Side-chain changes in a minibinder against a viral tail protein

A tryptophan lies among the strands that form the binding site on the target, a tail protein from a viral metagenome, of which this sequence may be one domain. A 94-residue minibinder covers the site with two strands, a helix and several loops.

Target: MILIQPEEIRAKRAGLIDRKLKALGVSTATVNIDGPRFDPMVMQELTHIAVVNKTNGYTRLRIGTWDGASFHVLTEETSPTEDTYYFSGDDFLVPPGSRIRAELTGTITGDDLRLVLNGVWVKLKE

Starting binder: DDFREFRDRDDRDLYRFVALRAAIRLILYRLFGFRRVPRLDDRFDRFDDRFFYYNRRDGRRVYIDVRFDPRDNFFEIIVRFDGRFYYYRVYLDN

This is the structural model for those sequences.
């Protein structure tokens, strides 16, 4: 029984995400490392998100999604240590129009900061 | 290279599975705001399935019914929650 028309979604293209991003620490500011910005109709499903400060420990790590206006925090770590990879343990959705953001607070200027992303992307049209 | 696109015919089942999983997650995100959803097993030769997961906020079940139409190349997805049905069709580019 179909009393209403189904909402239609069209899956166009899809592929893998394998991205390594680098940034420098800044002792006077929070550092954001942003994943790639896709076409607004592309969503991402990430199976691996890892963040490290290769040089020093720092005050706080937040990993989440940035939609251009709000940072939706998915995980937070207090006092992350030097040369230690911090992972998101779950798969999660990056909805269309958003991107992954790693927010690092309390870094030292020149710190070697890295963000690693693995997963899939899908272009969907509605 | 960072964003390798699936080749059409050689990756078709993988493409279909990835598209289905993404569509379900998008639907659940839109209906309920869920950013974390249950993983689907990889079943590259089987796409018809019925399952549920618990809404983390209230513990209620969200039922999902998936049917694949290989003739017209789409998934039909029915989400049932709180006595309501949400009806989706996901067309696949070949």
């Amino acid at each position: 029984m179909i009393l209403i028309q189904p909402e239609e979604i069209r899956a166009k293209r899809a592929g893998l995400i394998d991205r390594k991003l680098k940034a420098l620490g800044v002792s006077t500011a929070t550092v954001n490392i942003d994943g790639p910005r896709f076409d607004p109709m592309v969503m991402q499903e990430l199976t691996h998100i890892a963040v490290v400060n290769k040089t020093n420990g720092y005050t706080r790590l937040r990993i989440g999604t940035w939609d251009g206006a709000s940072f939706h925090v998915l995980t937070e770590e207090t006092s992350p240590t030097e040369d230690t990879y911090y992972f998101s343990g779950d798969d999660f959705l990056v909805p269309p129009g958003s991107r992954i953001r790693a927010e690092l607070t309390g870094t030292i200027t020149g710190d070697d900061l890295r963000l690693v992303l693995n997963g899939v992307w899908v272009k969907l049209k509605e | 290279d960072d964003f390798r696109e699936f080749r059409d015919r050689d990756d078709r089942d993988l493409y279909r599975f990835v598209a289905l999983r993404a569509a379900i997650r998008l639907i659940l995100y839109r209906l309920f705001g869920f950013r974390r959803v249950p993983r689907l097993d990889d079943r590259f030769d089987r796409f018809d399935d019925r399952f549920f997961y618990y809404n983390r906020r209230d513990g209620r079940r969200v039922y999902i019914d998936v049917r694949f139409d290989p003739r017209d190349n789409f998934f039909e997805i029915i989400v049932r929650f709180d006595g309501r049905f949400y009806y989706y069709r996901v067309y696949l580019d070949n």

The tryptophan, target W121, meets binder F3 and E5. All structures and outcomes come from computational prediction, and none is measured. Each variant alters one binder residue and is compared with the working design, the best so far, which is replaced only when a change improves on it.

With L92→F, in the binder's fifth strand, the predicted hold on the target loosens. Leucine and phenylalanine both only graze target A11, so the larger ring adds little. Elsewhere, binder V90 leaves target I9 and binder R30 loses its salt bridge to target E126, which may account for the decline.

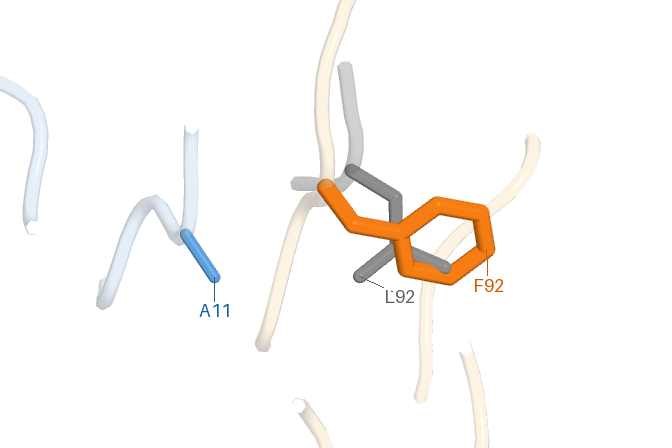
L92→F beside target A11, with the old side chain in gray, the new one in orange and target residues in blue. Only one of the repeated predictions is pictured each time, with dashes for its possible hydrogen bonds; a bond that most other predictions lack is treated as absent in the text.

The loop change F34→M leaves the modelled hold neither tighter nor looser. Both side chains make only marginal contact with target L93, suggesting that the interface depends little on which of these hydrophobic groups is present.

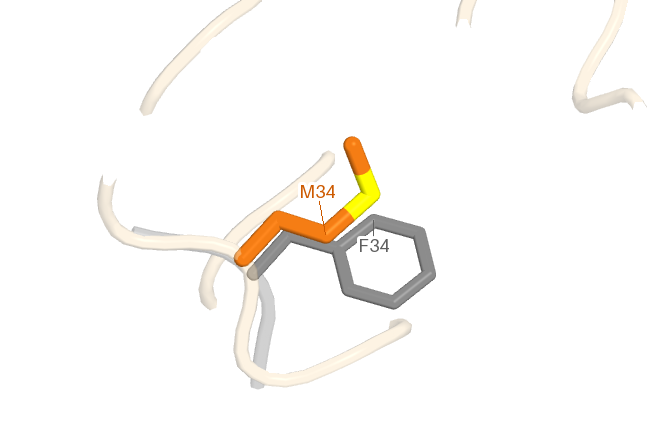
F34→M, with no target residue close enough to be drawn.

If the fifth strand carries Y87→W, the binder is expected to bind about as strongly. Tryptophan keeps the backbone hydrogen bond to target E7 and extends the packing from P6 to I4 and Q5. The broader contact brings no net gain, and the working design keeps tyrosine.

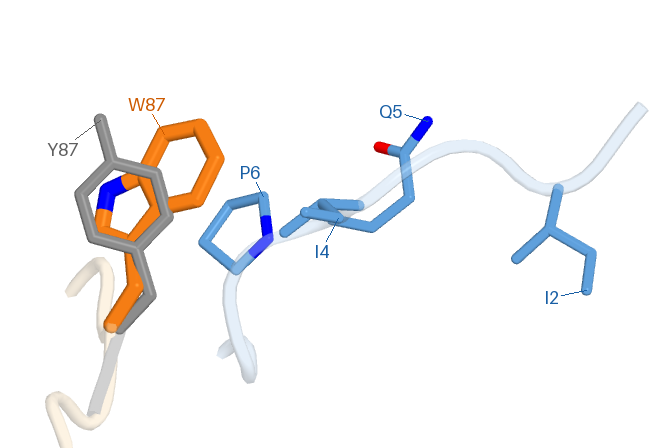
Y87→W with target I2, I4, Q5 and P6.

With F6→V, in the loop after the first strand, the computed hold weakens. Phenylalanine lies across target A14, G15 and L16, while valine retains the backbone bond to A14 but no longer packs against that residue. Glycine has no side chain and leaves a flat surface, which a ring probably covers better than a short branched group.

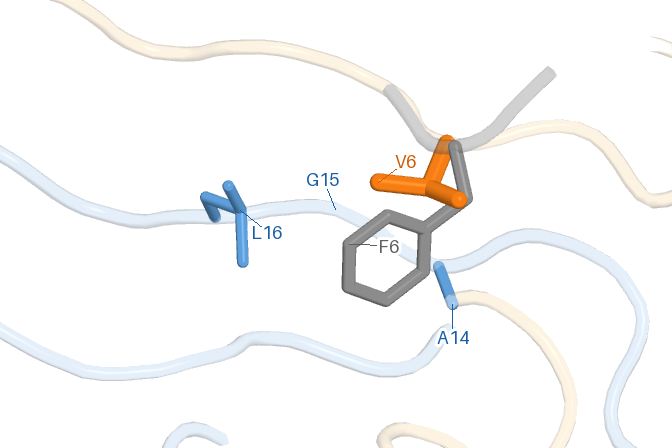
F6→V with target A14, G15 and L16.

For R4→M, in the first strand, the predicted effect is a looser hold. Either residue bonds to target L16 through the backbone, so the local contacts do not explain the result. Binder Y15 does lose its hydrogen bond to target K12 and its packing on R13, a possible indirect cost.

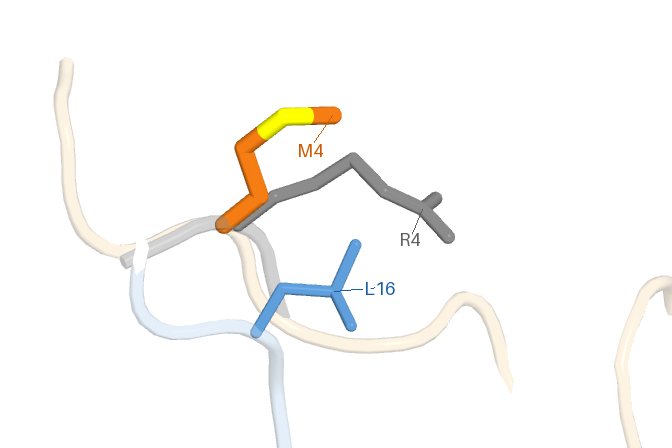
R4→M with target L16.

A binder with the neighboring change E5→M is expected to bind about as well as the working design. Glutamate rests against target R13 and W121, and methionine against R13 alone. Neither the negative charge nor this contact with the tryptophan appears essential.

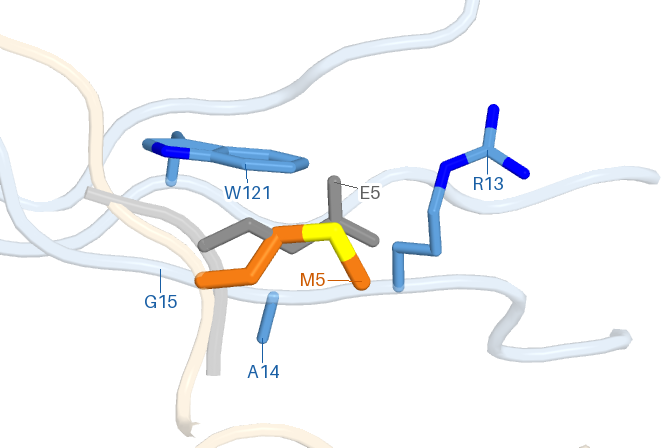
E5→M with target R13, A14, G15 and W121.

With R30→Y, in the helix, the modelled hold slackens. Arginine lies against target E126 and forms a salt bridge with it, whereas tyrosine merely brushes P96. The likely cost is the charge pair, which a neutral ring cannot replace.

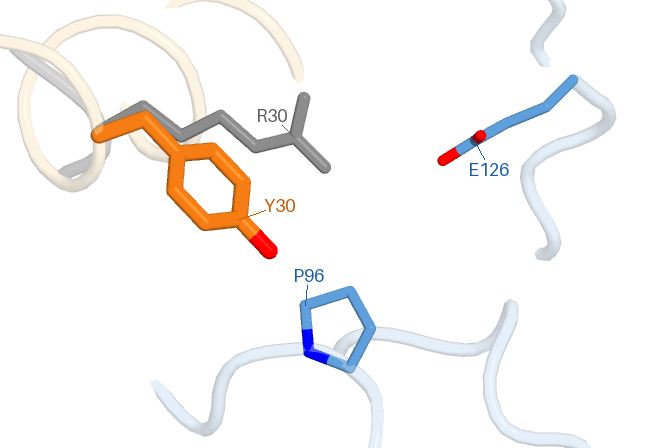
R30→Y with target P96 and E126.

The change F6→N makes the predicted hold far looser. The variant cannot be placed on the target with confidence, so its contacts are unknown. Asparagine is small and polar, and presumably covers target A14, G15 and L16 poorly. Together with the valine result, this suggests that both size and hydrophobicity matter here.

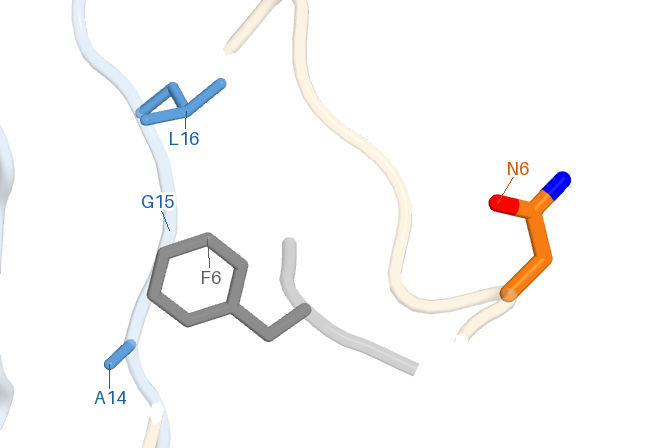
F6→N, laid onto the earlier design's pose, with target A14, G15 and L16.

If the first strand carries F3→A, the binder is expected to bind about as strongly. Phenylalanine touches target I17, P36, F38 and W121, while alanine reaches only F38. Binder R25 gains contact with target L93, but the contacts do not clearly explain why so much packing is dispensable. The working design retains F3.

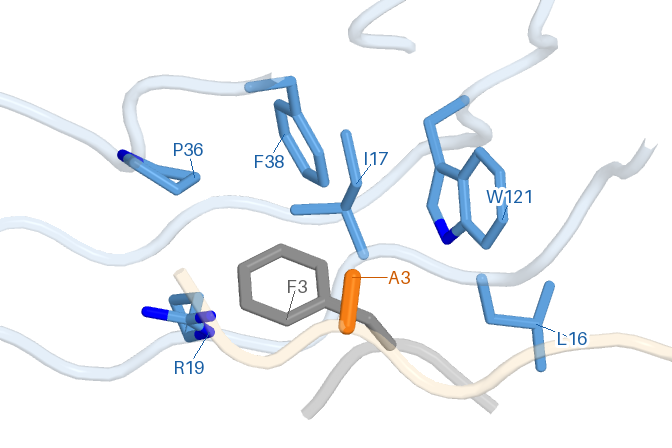
F3→A with target L16, I17, R19, P36, F38 and W121.

With Y88→L, in the fifth strand, the computed hold loosens. Both residues sit against target E7, while adjacent binder R89 loses its contact with target P6. Tyrosine may support the strand's position better, although scattered gains and losses elsewhere leave the cause uncertain.

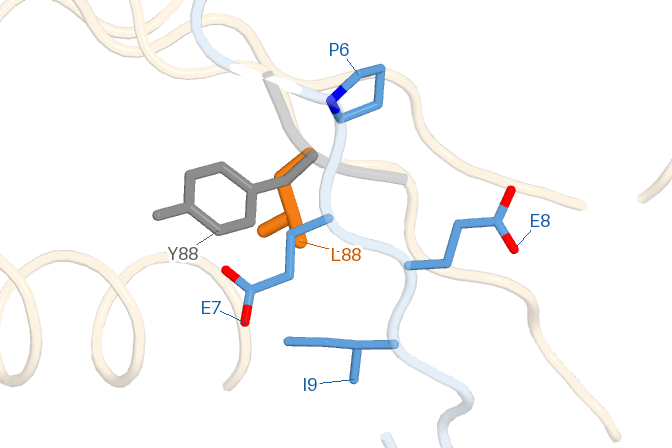
Y88→L with target P6, E7, E8 and I9.

The loop change R36→Y has no appreciable effect on the predicted hold. Arginine forms a salt bridge with target D90 and leans on F92, whereas tyrosine scarcely reaches D91. The bridge seems to contribute little, perhaps because water competes for charges in a loop.

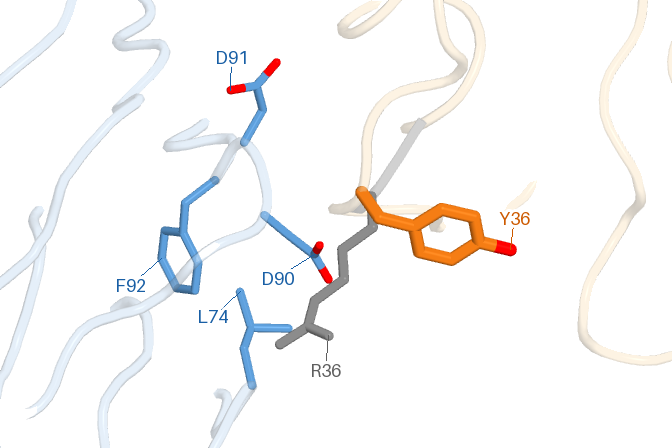
R36→Y with target L74, D90, D91 and F92.

A binder with D2→W, near the amino terminus, is expected to bind about equally well. Tryptophan gives up the salt bridge to target R19 but still lies against it and keeps the backbone bond to D18. A new bridge between binder D93 and target R10 may offset the loss. The change is not carried forward.

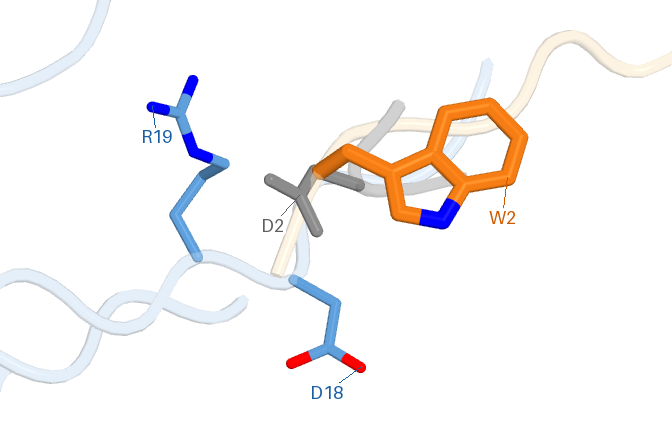
D2→W with target D18 and R19.

With R89→G, in the fifth strand, the modelled hold weakens. The backbone bonds to target E7 and I9 survive, but the packing on P6 disappears with the side chain. Glycine also makes strands more flexible, which may destabilize this pairing with the target.

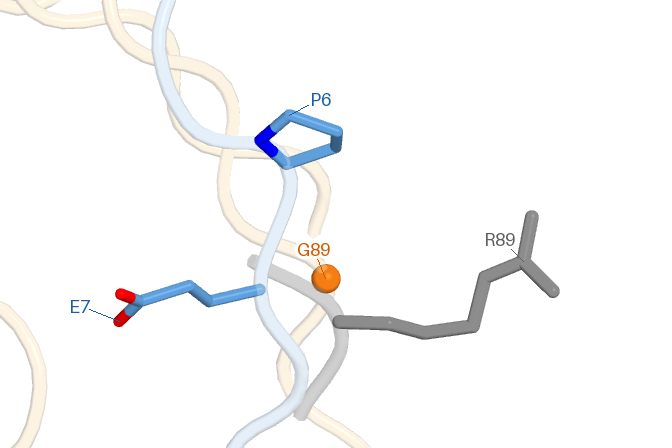
R89→G with target P6 and E7.

For D93→E, in the carboxy-terminal loop, the predicted effect is a tighter hold. Aspartate pairs with target K12, while glutamate packs against and forms salt bridges with both R10 and K12, keeping the backbone bond to A11. The extra methylene probably lets the carboxylate reach both basic side chains. This variant becomes the working design.

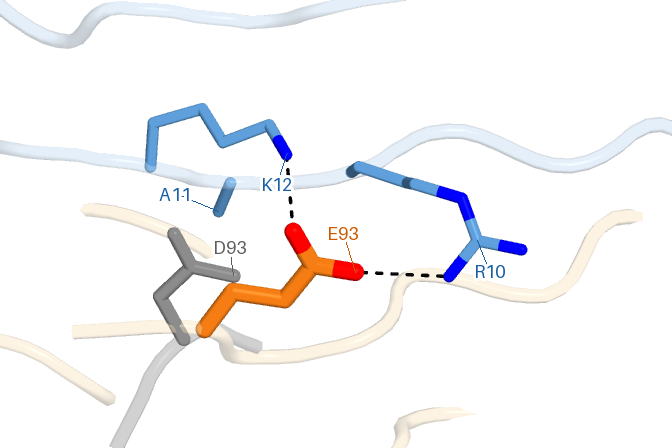
D93→E with target R10, A11 and K12.

If the helix is then edited by A22→L, the binder is expected to bind more strongly. In the working design alanine touches only target V122, whereas leucine reaches M43, E45, V120, W121 and V122. Filling this largely hydrophobic patch apparently outweighs losses elsewhere, including the bridge from binder R30 to target E126. The working design now carries D93→E/A22→L.

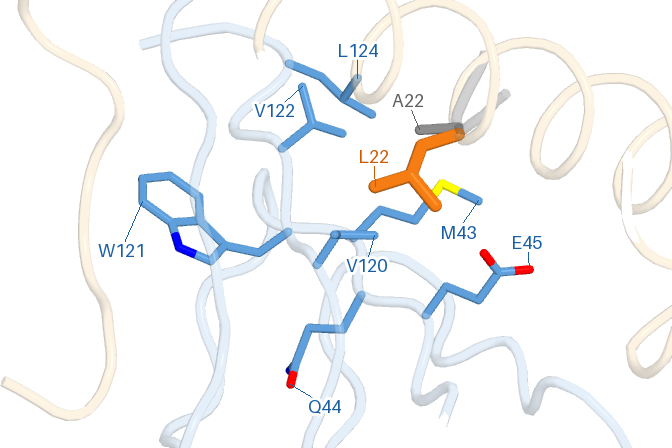
A22→L with target M43, Q44, E45, V120, W121, V122 and L124.

With R21→V, also in the helix, the computed hold loosens. Arginine forms salt bridges with target E45 and D91, while valine makes only glancing contact with E45. The acidic pair probably favors a long, positive side chain here, and valine is also a poor helix former. R21 stays.

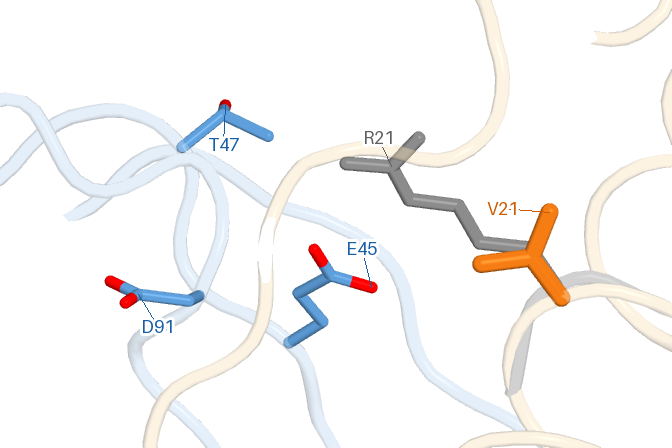
R21→V with target E45, T47 and D91.

One helical turn along, R25→L gives a tighter predicted hold. Leucine loses the salt bridges to target E45 and D91 but still packs against E45, and binder F3 regains contact with target F38. The contacts alone do not explain the gain. With binder R21 already serving the acidic patch, a second arginine may be redundant, and leucine may sit better beside binder L22 and L26. The change is carried forward.

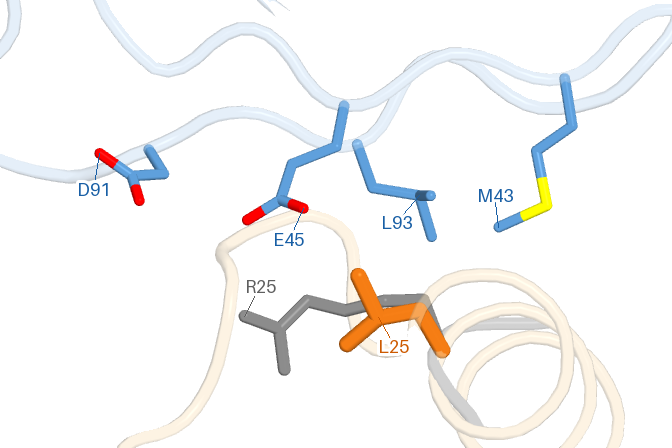
R25→L with target M43, E45, D91 and L93.

The best design overall carries A22→L/R25→L/D93→E. It is predicted to bind far more strongly than the starting binder, and its interface is modelled with confidence.

Final binder: DDFREFRDRDDRDLYRFVALRLAILLILYRLFGFRRVPRLDDRFDRFDDRFFYYNRRDGRRVYIDVRFDPRDNFFEIIVRFDGRFYYYRVYLEN

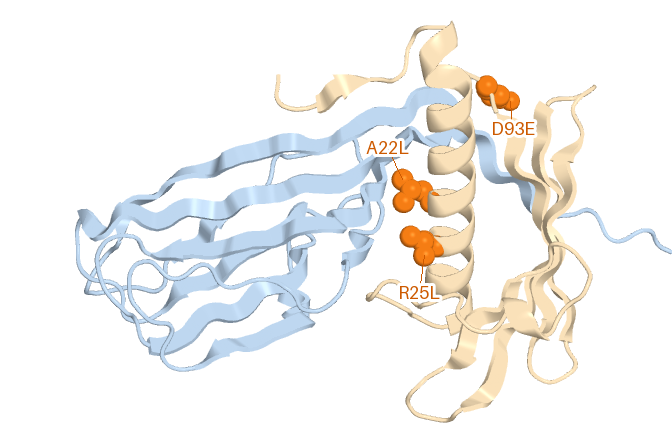
The final complex, with the target in pale blue, the binder in pale orange and the side chains that differ from the start as orange spheres.

The predictions favor a binder that pairs its backbone with target E7, I9, A11, A14 and L16 and supports that pairing with suitable side chains. These are a large hydrophobic ring at binder position 6 over target A14 to L16, leucine at 22 in the patch around target M43, V120, W121 and V122, and glutamate at 93 between target R10 and K12. Near target E45, they favor arginine at binder position 21 and leucine at 25. Binder R4, R30, Y88, R89 and L92 each fare better than the replacement tried, although the reasons are less certain and R30 no longer bridges to the target in the final model.

The predictions weigh against small or polar residues at binder position 6, glycine at 89 and valine at 21. Binder positions 2, 3, 5, 34, 36 and 87 tolerate the changes tried, so an added contact or a lost salt bridge does not by itself determine the predicted strength of binding.